# Nanobody variants against UPF0102 protein A2W24_02590

The target is UPF0102 protein A2W24_02590 from the Patescibacteria group.

Target sequence: MKQFNRQTGKKAEALAVAVLREKGYKILEQNWGNKFGEIDIIAQDGKTLVFVEVKAKTGTNLGTPEEMVGQGKLGKVQQMAMRYLEGKDVPCRIDVVAVVLEASGELERLTHYENVY

Starting nanobody, numbered sequentially rather than by an antibody scheme: EVQLVESGGGLVQPGGSLRLSCAASGFTFGDSFISWVRQAPGKGLEWIGRIIGEEYTSYNPSLKSLVTISRDNSKNTLYLQMNSLRAEDTATYYCAKPKSADDLGKSVDTLAYWGQGTTVTVSS

Here is the predicted structure of the unmutated complex.
Amino acid sequence: MKQFNRQTGKKAEALAVAVLREKGYKILEQNWGNKFGEIDIIAQDGKTLVFVEVKAKTGTNLGTPEEMVGQGKLGKVQQMAMRYLEGKDVPCRIDVVAVVLEASGELERLTHYENVY
Amino acid sequence: EVQLVESGGGLVQPGGSLRLSCAASGFTFGDSFISWVRQAPGKGLEWIGRIIGEEYTSYNPSLKSLVTISRDNSKNTLYLQMNSLRAEDTATYYCAKPKSADDLGKSVDTLAYWGQGTTVTVSS
């Protein structure tokens, strides 16, 4: 059983933010949410609002970050995105940033998947 | 236009140290992901390492004990500090940047913008 610890999650999110900024995105929110759920990152890519889920693991022995993309809480992210939009009709999408860290905490691999839903 | 210019190469004795510089322009340096890569004579490209943001470094495990990557954002400059140099460290050293940060790993496969290189010769 693998457990995602808080330090690993914060580092993966920081790396995701760095990648998004390098690509020219403006970071609007981190860990935005309410009692129903949370979105890891909300960003702006030009005119498009981007809701980002960060998937992280240490090591690759139990699967890759890519295998994680089709699982988990994308449906919840979509629900929370609707709440953030409050009925506004703006271009938007959901992205995933998949992060693999080594045991040392160094980045092993990062992949940004755009428009995953 | 993305430009990367390496400097600081030269002749150094075995056991010596050398700091290479990579001057960057044409993009936002502070958020950028720039790698160091080397190519020994007659050999393929060898990825050395990368710095992400201000503090997240990744290194080729075989070179990690020999090198340190750092940056000075006020000068838009990336550095490679090399210590305890050996003859096998003789190479042309490049800084290089991916076209996009869509897929980052410990390889040269996604690197698109390259400097001209600076040559380091380790010899008595």

All structures and binding effects here come from computation, and none has been measured.

## Variant 1: positions 33 and 56

The binder gets tryptophan in place of Phe33 and phenylalanine in place of Tyr56. Phe33 rests on the target's helical Ala18, Val19 and Glu22, and Tyr56 on its Lys11, Ala14 and Leu15. The variant scores below the incumbent, here the starting design. Its placement is uncertain, so either the larger ring or the missing hydroxyl could be responsible.

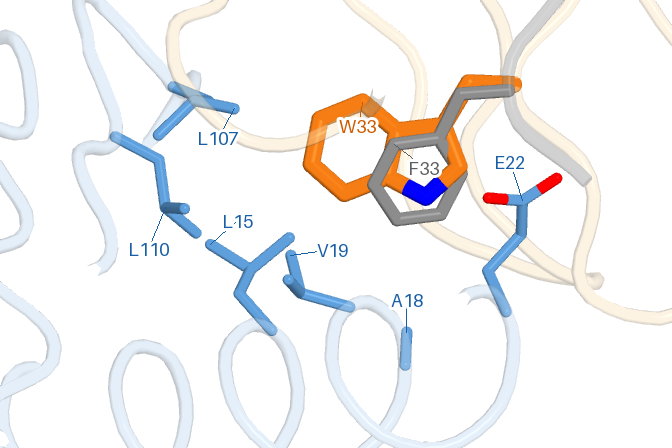
Tryptophan in place of Phe33 near target Ala18, Val19 and Glu22, with the old side chain gray, the new orange and target residues blue. These views use one predicted model apiece and draw its polar contacts as dashes; only those that persist from model to model count as bonds in the text.

## Variant 2: position 52

Next comes leucine in place of Ile52, a CDR2 residue lying against target Leu15. The predicted effect is negative, and no reliable binding geometry emerges. Since size and hydrophobicity hardly change, leucine's branching may fit these surroundings less well.

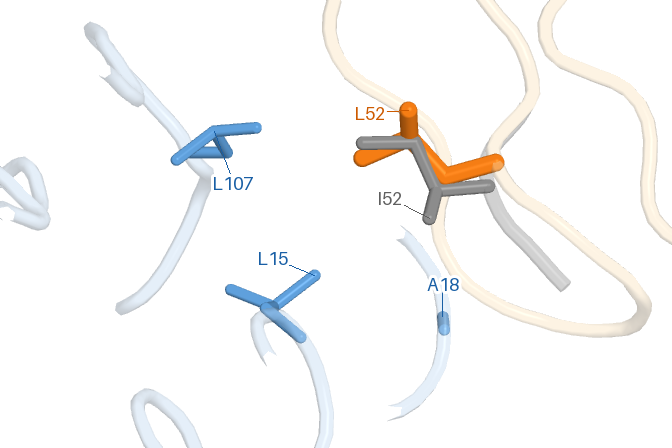
Leucine in place of Ile52, with target Leu15, Ala18 and Leu107.

## Variant 3: positions 102 and 103

CDR3 takes phenylalanine in place of Asp102 and tyrosine in place of Asp103. Asp102 forms a salt bridge with target Lys23, pairs backbones with target His112 and sits near the like-charged target Glu114. Asp103 has a salt bridge to target Arg109 and a hydrogen bond to target Thr111. This variant is expected to be a much weaker binder. Its contacts are unresolved, but lost charge pairing or crowding by the rings could explain it.

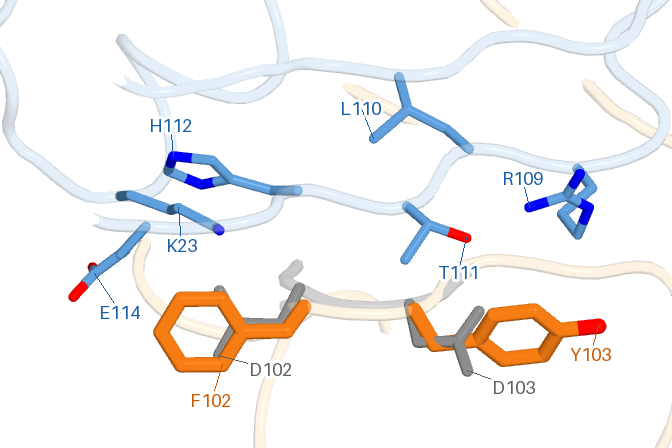
Phenylalanine and tyrosine in place of Asp102 and Asp103, with target Lys23, Arg109, Thr111 and His112.

## Variant 4: positions 32 and 52

The replacements are histidine in place of Ser32, which grazes target Glu22, and phenylalanine in place of Ile52, which meets target Leu15. Together they score far below the incumbent, without a dependable model of the complex. Both add bulk, and either might lack room.

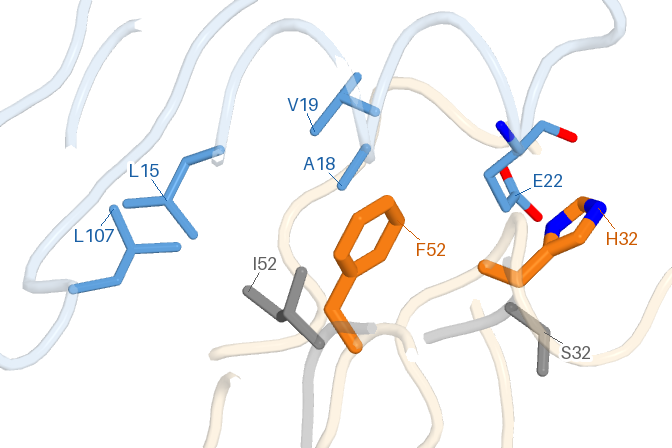
Histidine and phenylalanine in place of Ser32 and Ile52, overlaid on the earlier pose, with target Leu15 and Glu22.

## Variant 5: position 104

This variant puts alanine in place of Leu104, whose backbone hydrogen-bonds to that of target Leu110. The predicted effect is strongly negative, and the binder cannot be placed reliably. Alanine could make the same backbone bond, so leucine's side chain probably supplies hydrophobic cover or holds CDR3 in shape.

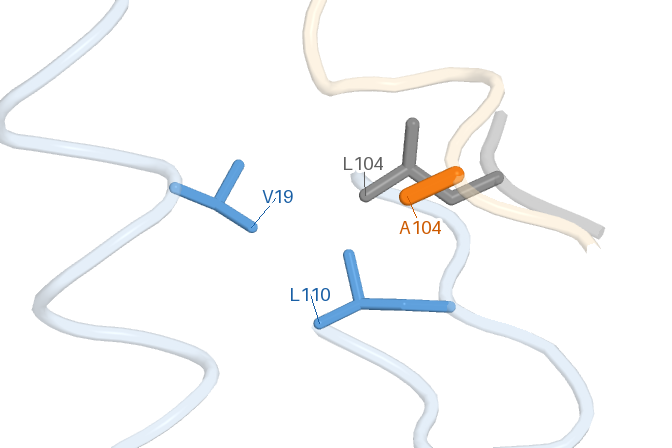
Alanine in place of Leu104, with target Val19 and Leu110.

## Variant 6: positions 33 and 103

Alanine in place of Phe33 is paired with isoleucine in place of Asp103. The old ring covers target Ala18, Val19 and Glu22, while the aspartate engages target Arg109 and Thr111. A weaker binder is expected. With no trustworthy contacts to inspect, this result alone cannot separate the smaller hydrophobic surface from the lost polar group.

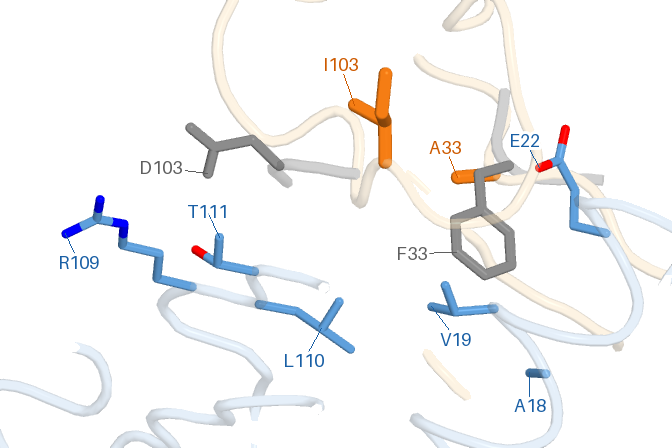
Alanine and isoleucine in place of Phe33 and Asp103, overlaid on the earlier pose, with target Val19, Glu22, Arg109 and Thr111.

## Variant 7: positions 56 and 105

Here the binder has tryptophan in place of Tyr56, which contacts target Lys11, Ala14 and Leu15, and arginine in place of Gly105, which skims target Glu108. It scores about level with the incumbent and is not kept.

Trp56 retains target Ala14 and Leu15, while Arg105 lies against the like-charged target Arg109. Binder Leu104 gains contact with target Leu107, and binder Asp103 loses its bond to target Thr111. Gains and losses may cancel.

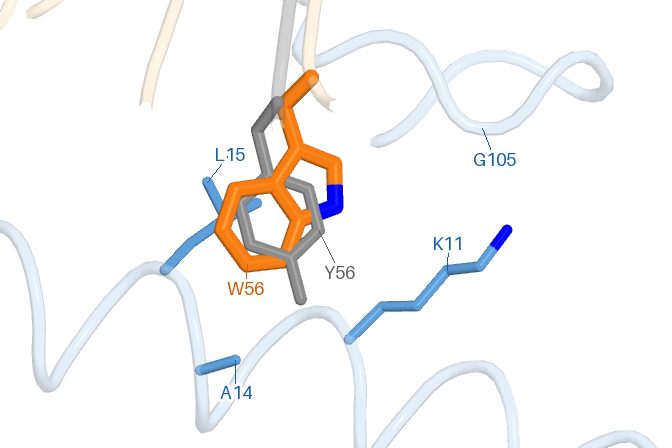
Tryptophan in place of Tyr56, with the target's Lys11, Ala14, Leu15 and Gly105.

## Variant 8: position 59

CDR2 receives leucine in place of Tyr59, which only brushes target Glu106. The variant scores below the incumbent, with uncertain geometry. So faint a contact does not explain the loss, though the ring may support the binder's own structure.

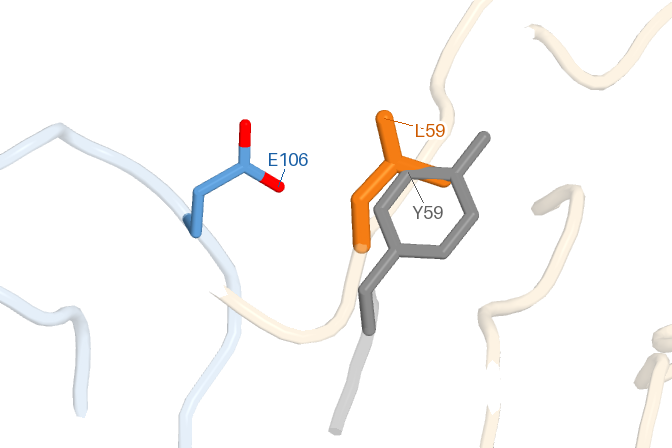
Leucine in place of Tyr59, with target Glu106.

## Variant 9: positions 31 and 101

This variant combines asparagine in place of Asp31, which leans on target Arg21, with glutamate in place of Ala101, which sits against target Val19 and Lys23. The predicted effect is large and negative. No clear pose results. Glutamate may be too big and polar beside the valine, but the lost charge near the arginine could also matter.

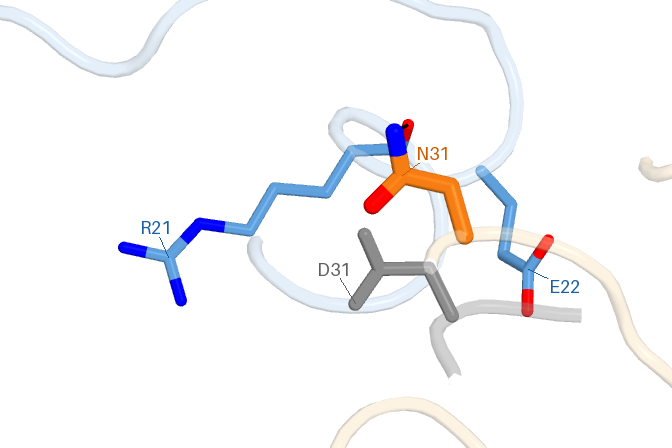
Asparagine in place of Asp31, with target Arg21 and Glu22.

## Variant 10: positions 33 and 103

Alanine in place of Phe33 now accompanies asparagine in place of Asp103. This removes the ring on target Ala18, Val19 and Glu22, and the charge facing target Arg109 and Thr111. The pair scores above the incumbent, and both replacements carry forward.

Ala33 only just reaches target Glu22, and Asn103 lightly touches target Leu110 and Thr111, so contacts do not explain the gain. Variant 6 differs only in having isoleucine at 103, which suggests that a small polar side chain suits that spot.

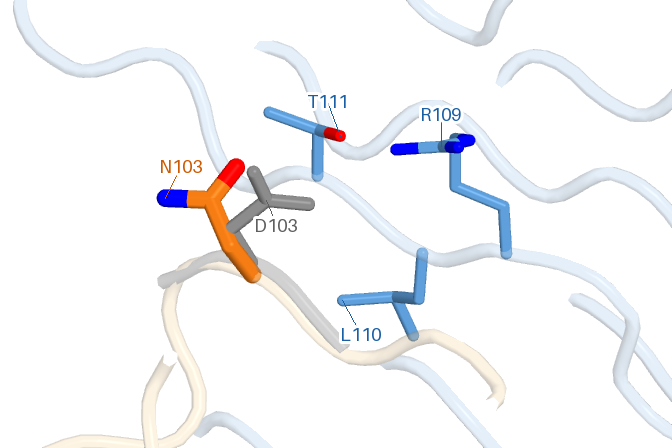
Asparagine in place of Asp103, with target Arg109, Leu110 and Thr111.

## Variant 11: position 58

The new incumbent is given arginine in place of Ser58, which hydrogen-bonds to the backbone of target Leu107. Much weaker binding is expected, and the arrangement is left unclear. A long, charged side chain probably cannot reproduce serine's close approach.

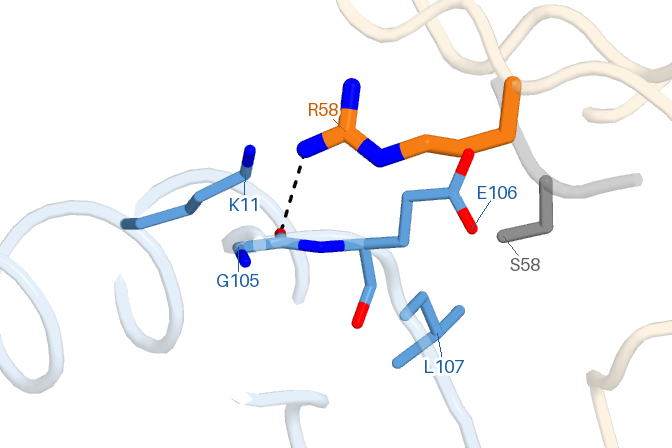
Arginine in place of Ser58, with target Lys11, Glu106 and Leu107.

## Variant 12: position 57

Next is lysine in place of Thr57, which is in marginal contact with target Glu106. The predicted effect is roughly neutral, so threonine stays. Lysine makes equally slight contact and no salt bridge, suggesting that its charge is not positioned to help.

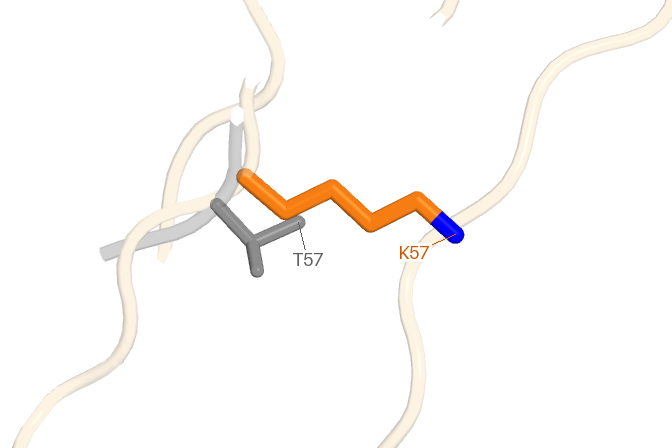
Lysine in place of Thr57, with no target residue near enough to draw.

## Variant 13: positions 56 and 59

CDR2 takes valine in place of Tyr56, which lies along target Lys11, Ala14 and Leu15, and glutamine in place of Tyr59, at the fringe of target Glu106. The variant scores far below the incumbent and has no convincing pose. Valine may be too short to cover the helix, although variant 8 shows that losing Tyr59 can itself be costly.

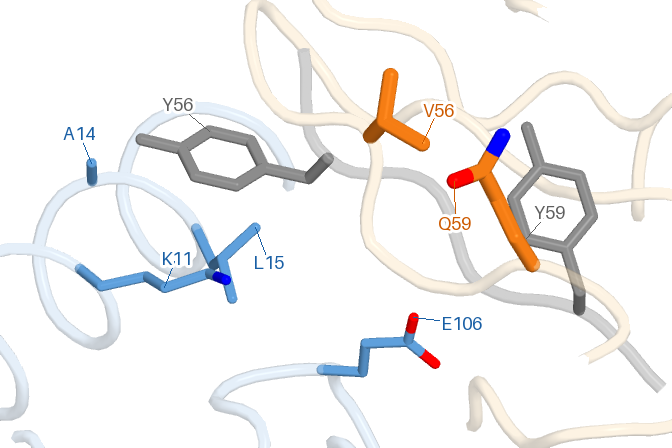
Valine and glutamine in place of Tyr56 and Tyr59, with target Lys11, Ala14, Leu15 and Glu106.

## Variant 14: position 52

Leucine in place of Ile52, the neighbor of target Leu15, is now tested in the binder carrying Ala33 and Asn103. It is expected to be a stronger binder and becomes the incumbent.

Leu52 settles against target Ala18 and Val19. Binder Ala101 gains contact with target Glu22, which loses its salt bridge to binder Lys97. The same replacement scores below the start in variant 2, so context matters. Plausibly, leucine fills space vacated by Phe33, though a role for Asn103 is not excluded.

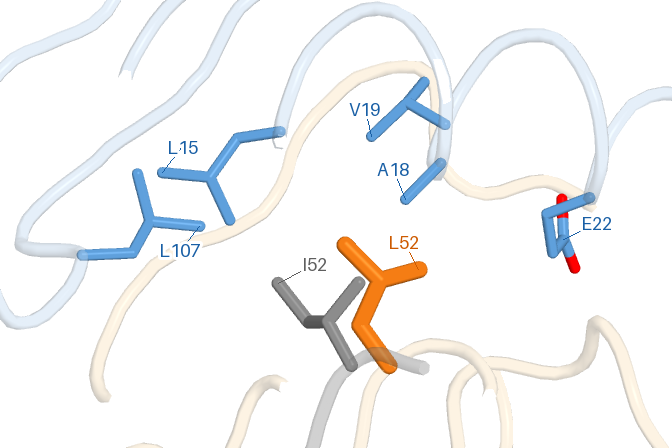
Leucine in place of Ile52, with target Leu15, Ala18, Val19 and Glu22.

## Variant 15: position 50

This variant has serine in place of Arg50, which hardly reaches target Leu107. The predicted effect is sharply negative, leaving the placement in doubt. Direct contact cannot account for that; perhaps arginine braces the neighboring binder loops.

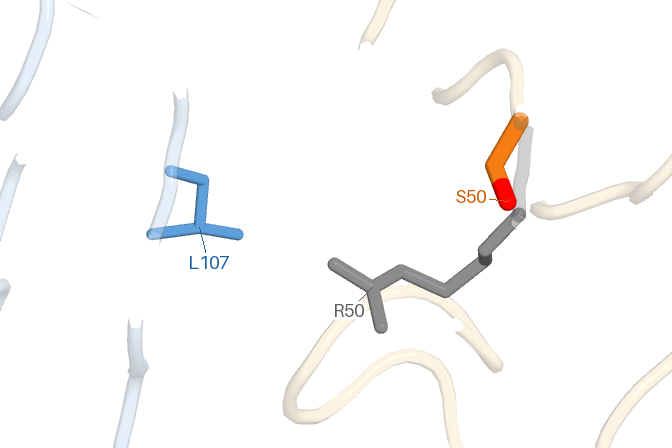
Serine in place of Arg50, with target Leu107.

## Variant 16: position 103

CDR3 gets leucine in place of Asn103, which sits lightly beside target Leu110 and Thr111. It scores far below the incumbent, and its contacts cannot be assigned. Together with variant 6, this suggests that a hydrophobic side chain is a poor match beside this stretch of strand.

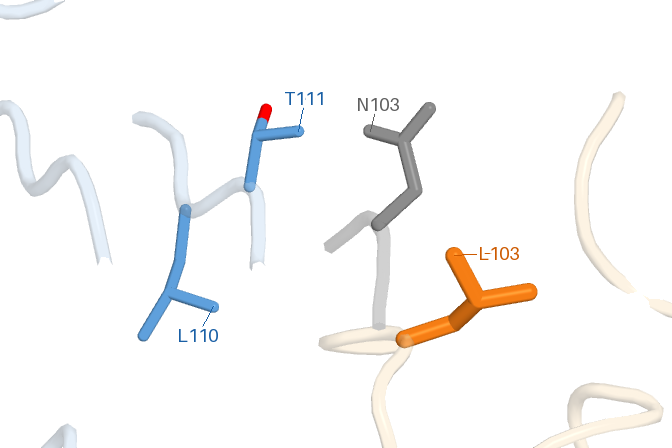
Leucine in place of Asn103, overlaid on the earlier pose, with target Leu110 and Thr111.

## Variant 17: positions 52 and 103

The replacements are isoleucine in place of Leu52, which rests on target Ala18 and Val19, and aspartate in place of Asn103, which skims target Leu110 and Thr111. A much weaker binder is expected, so the incumbent stays.

Ile52 makes only glancing contacts, while Asp103 regains the salt bridge to target Arg109. Target Glu22 picks up binder Asp31 but loses its packing and hydrogen bond with binder Ala101, and binder Leu104 leaves target Leu107. Looser packing seems to outweigh the salt bridge, though neither replacement can be blamed alone.

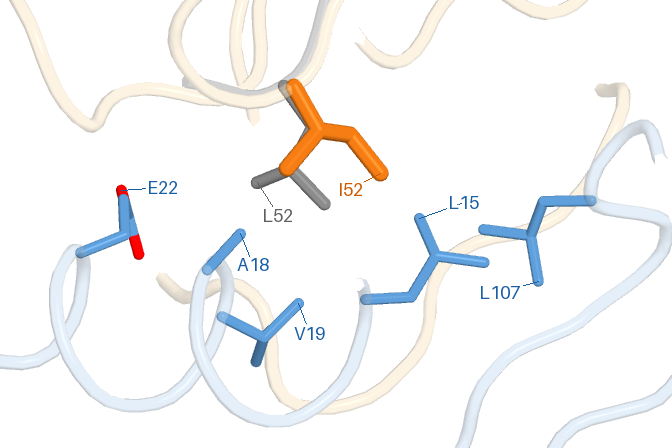
Isoleucine in place of Leu52, with target Leu15, Ala18, Val19 and Leu107.

## What this target wants from a binder

The best design is variant 14, with alanine in place of Phe33, leucine in place of Ile52 and asparagine in place of Asp103. It scores far above the start, and its interface is predicted with moderate confidence.

Final sequence: EVQLVESGGGLVQPGGSLRLSCAASGFTFGDSAISWVRQAPGKGLEWIGRILGEEYTSYNPSLKSLVTISRDNSKNTLYLQMNSLRAEDTATYYCAKPKSADNLGKSVDTLAYWGQGTTVTVSS

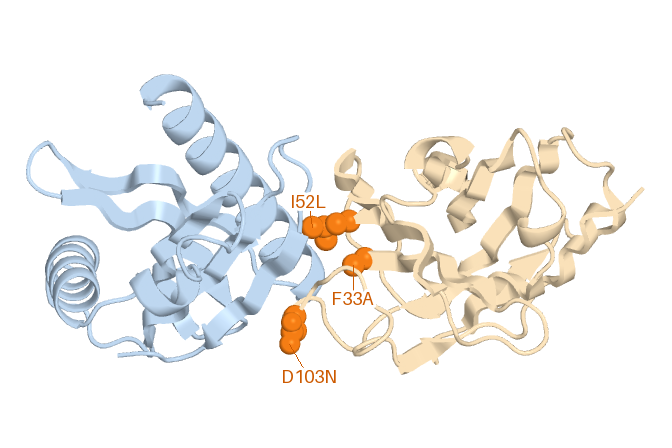
The final complex, with the target pale blue, the binder pale orange and side chains that differ from the start as orange spheres.

Against the target helix, the predictions favor well-fitted hydrophobic side chains. Binder Leu52, accompanied by a small Ala33, covers target Ala18 and Val19. An aromatic residue at binder position 56 lies on target Leu15, and the compact binder Ala101 meets target Val19 and Glu22.

Along the target's loop and strand, they favor keeping the hydrogen bonds from binder Ser58, Asp102 and Leu104 to the backbone of target Leu107, His112 and Leu110, respectively. That points to a short polar residue at 58 and a full hydrophobic side chain at 104, with asparagine preferred at 103. Binder Lys64 and Lys106 pair with target Glu106, and Lys106 also with target Glu102, although neither lysine is varied.

The predictions disfavor hydrophobic residues at binder position 103, arginine at 58, and the tested replacements of Arg50 and Tyr59, despite their faint contacts. Combinations that add bulk at 32, 33, 52, 101 or 102 also fare poorly. Overall, they favor side chains that fit together over the preservation of every salt bridge.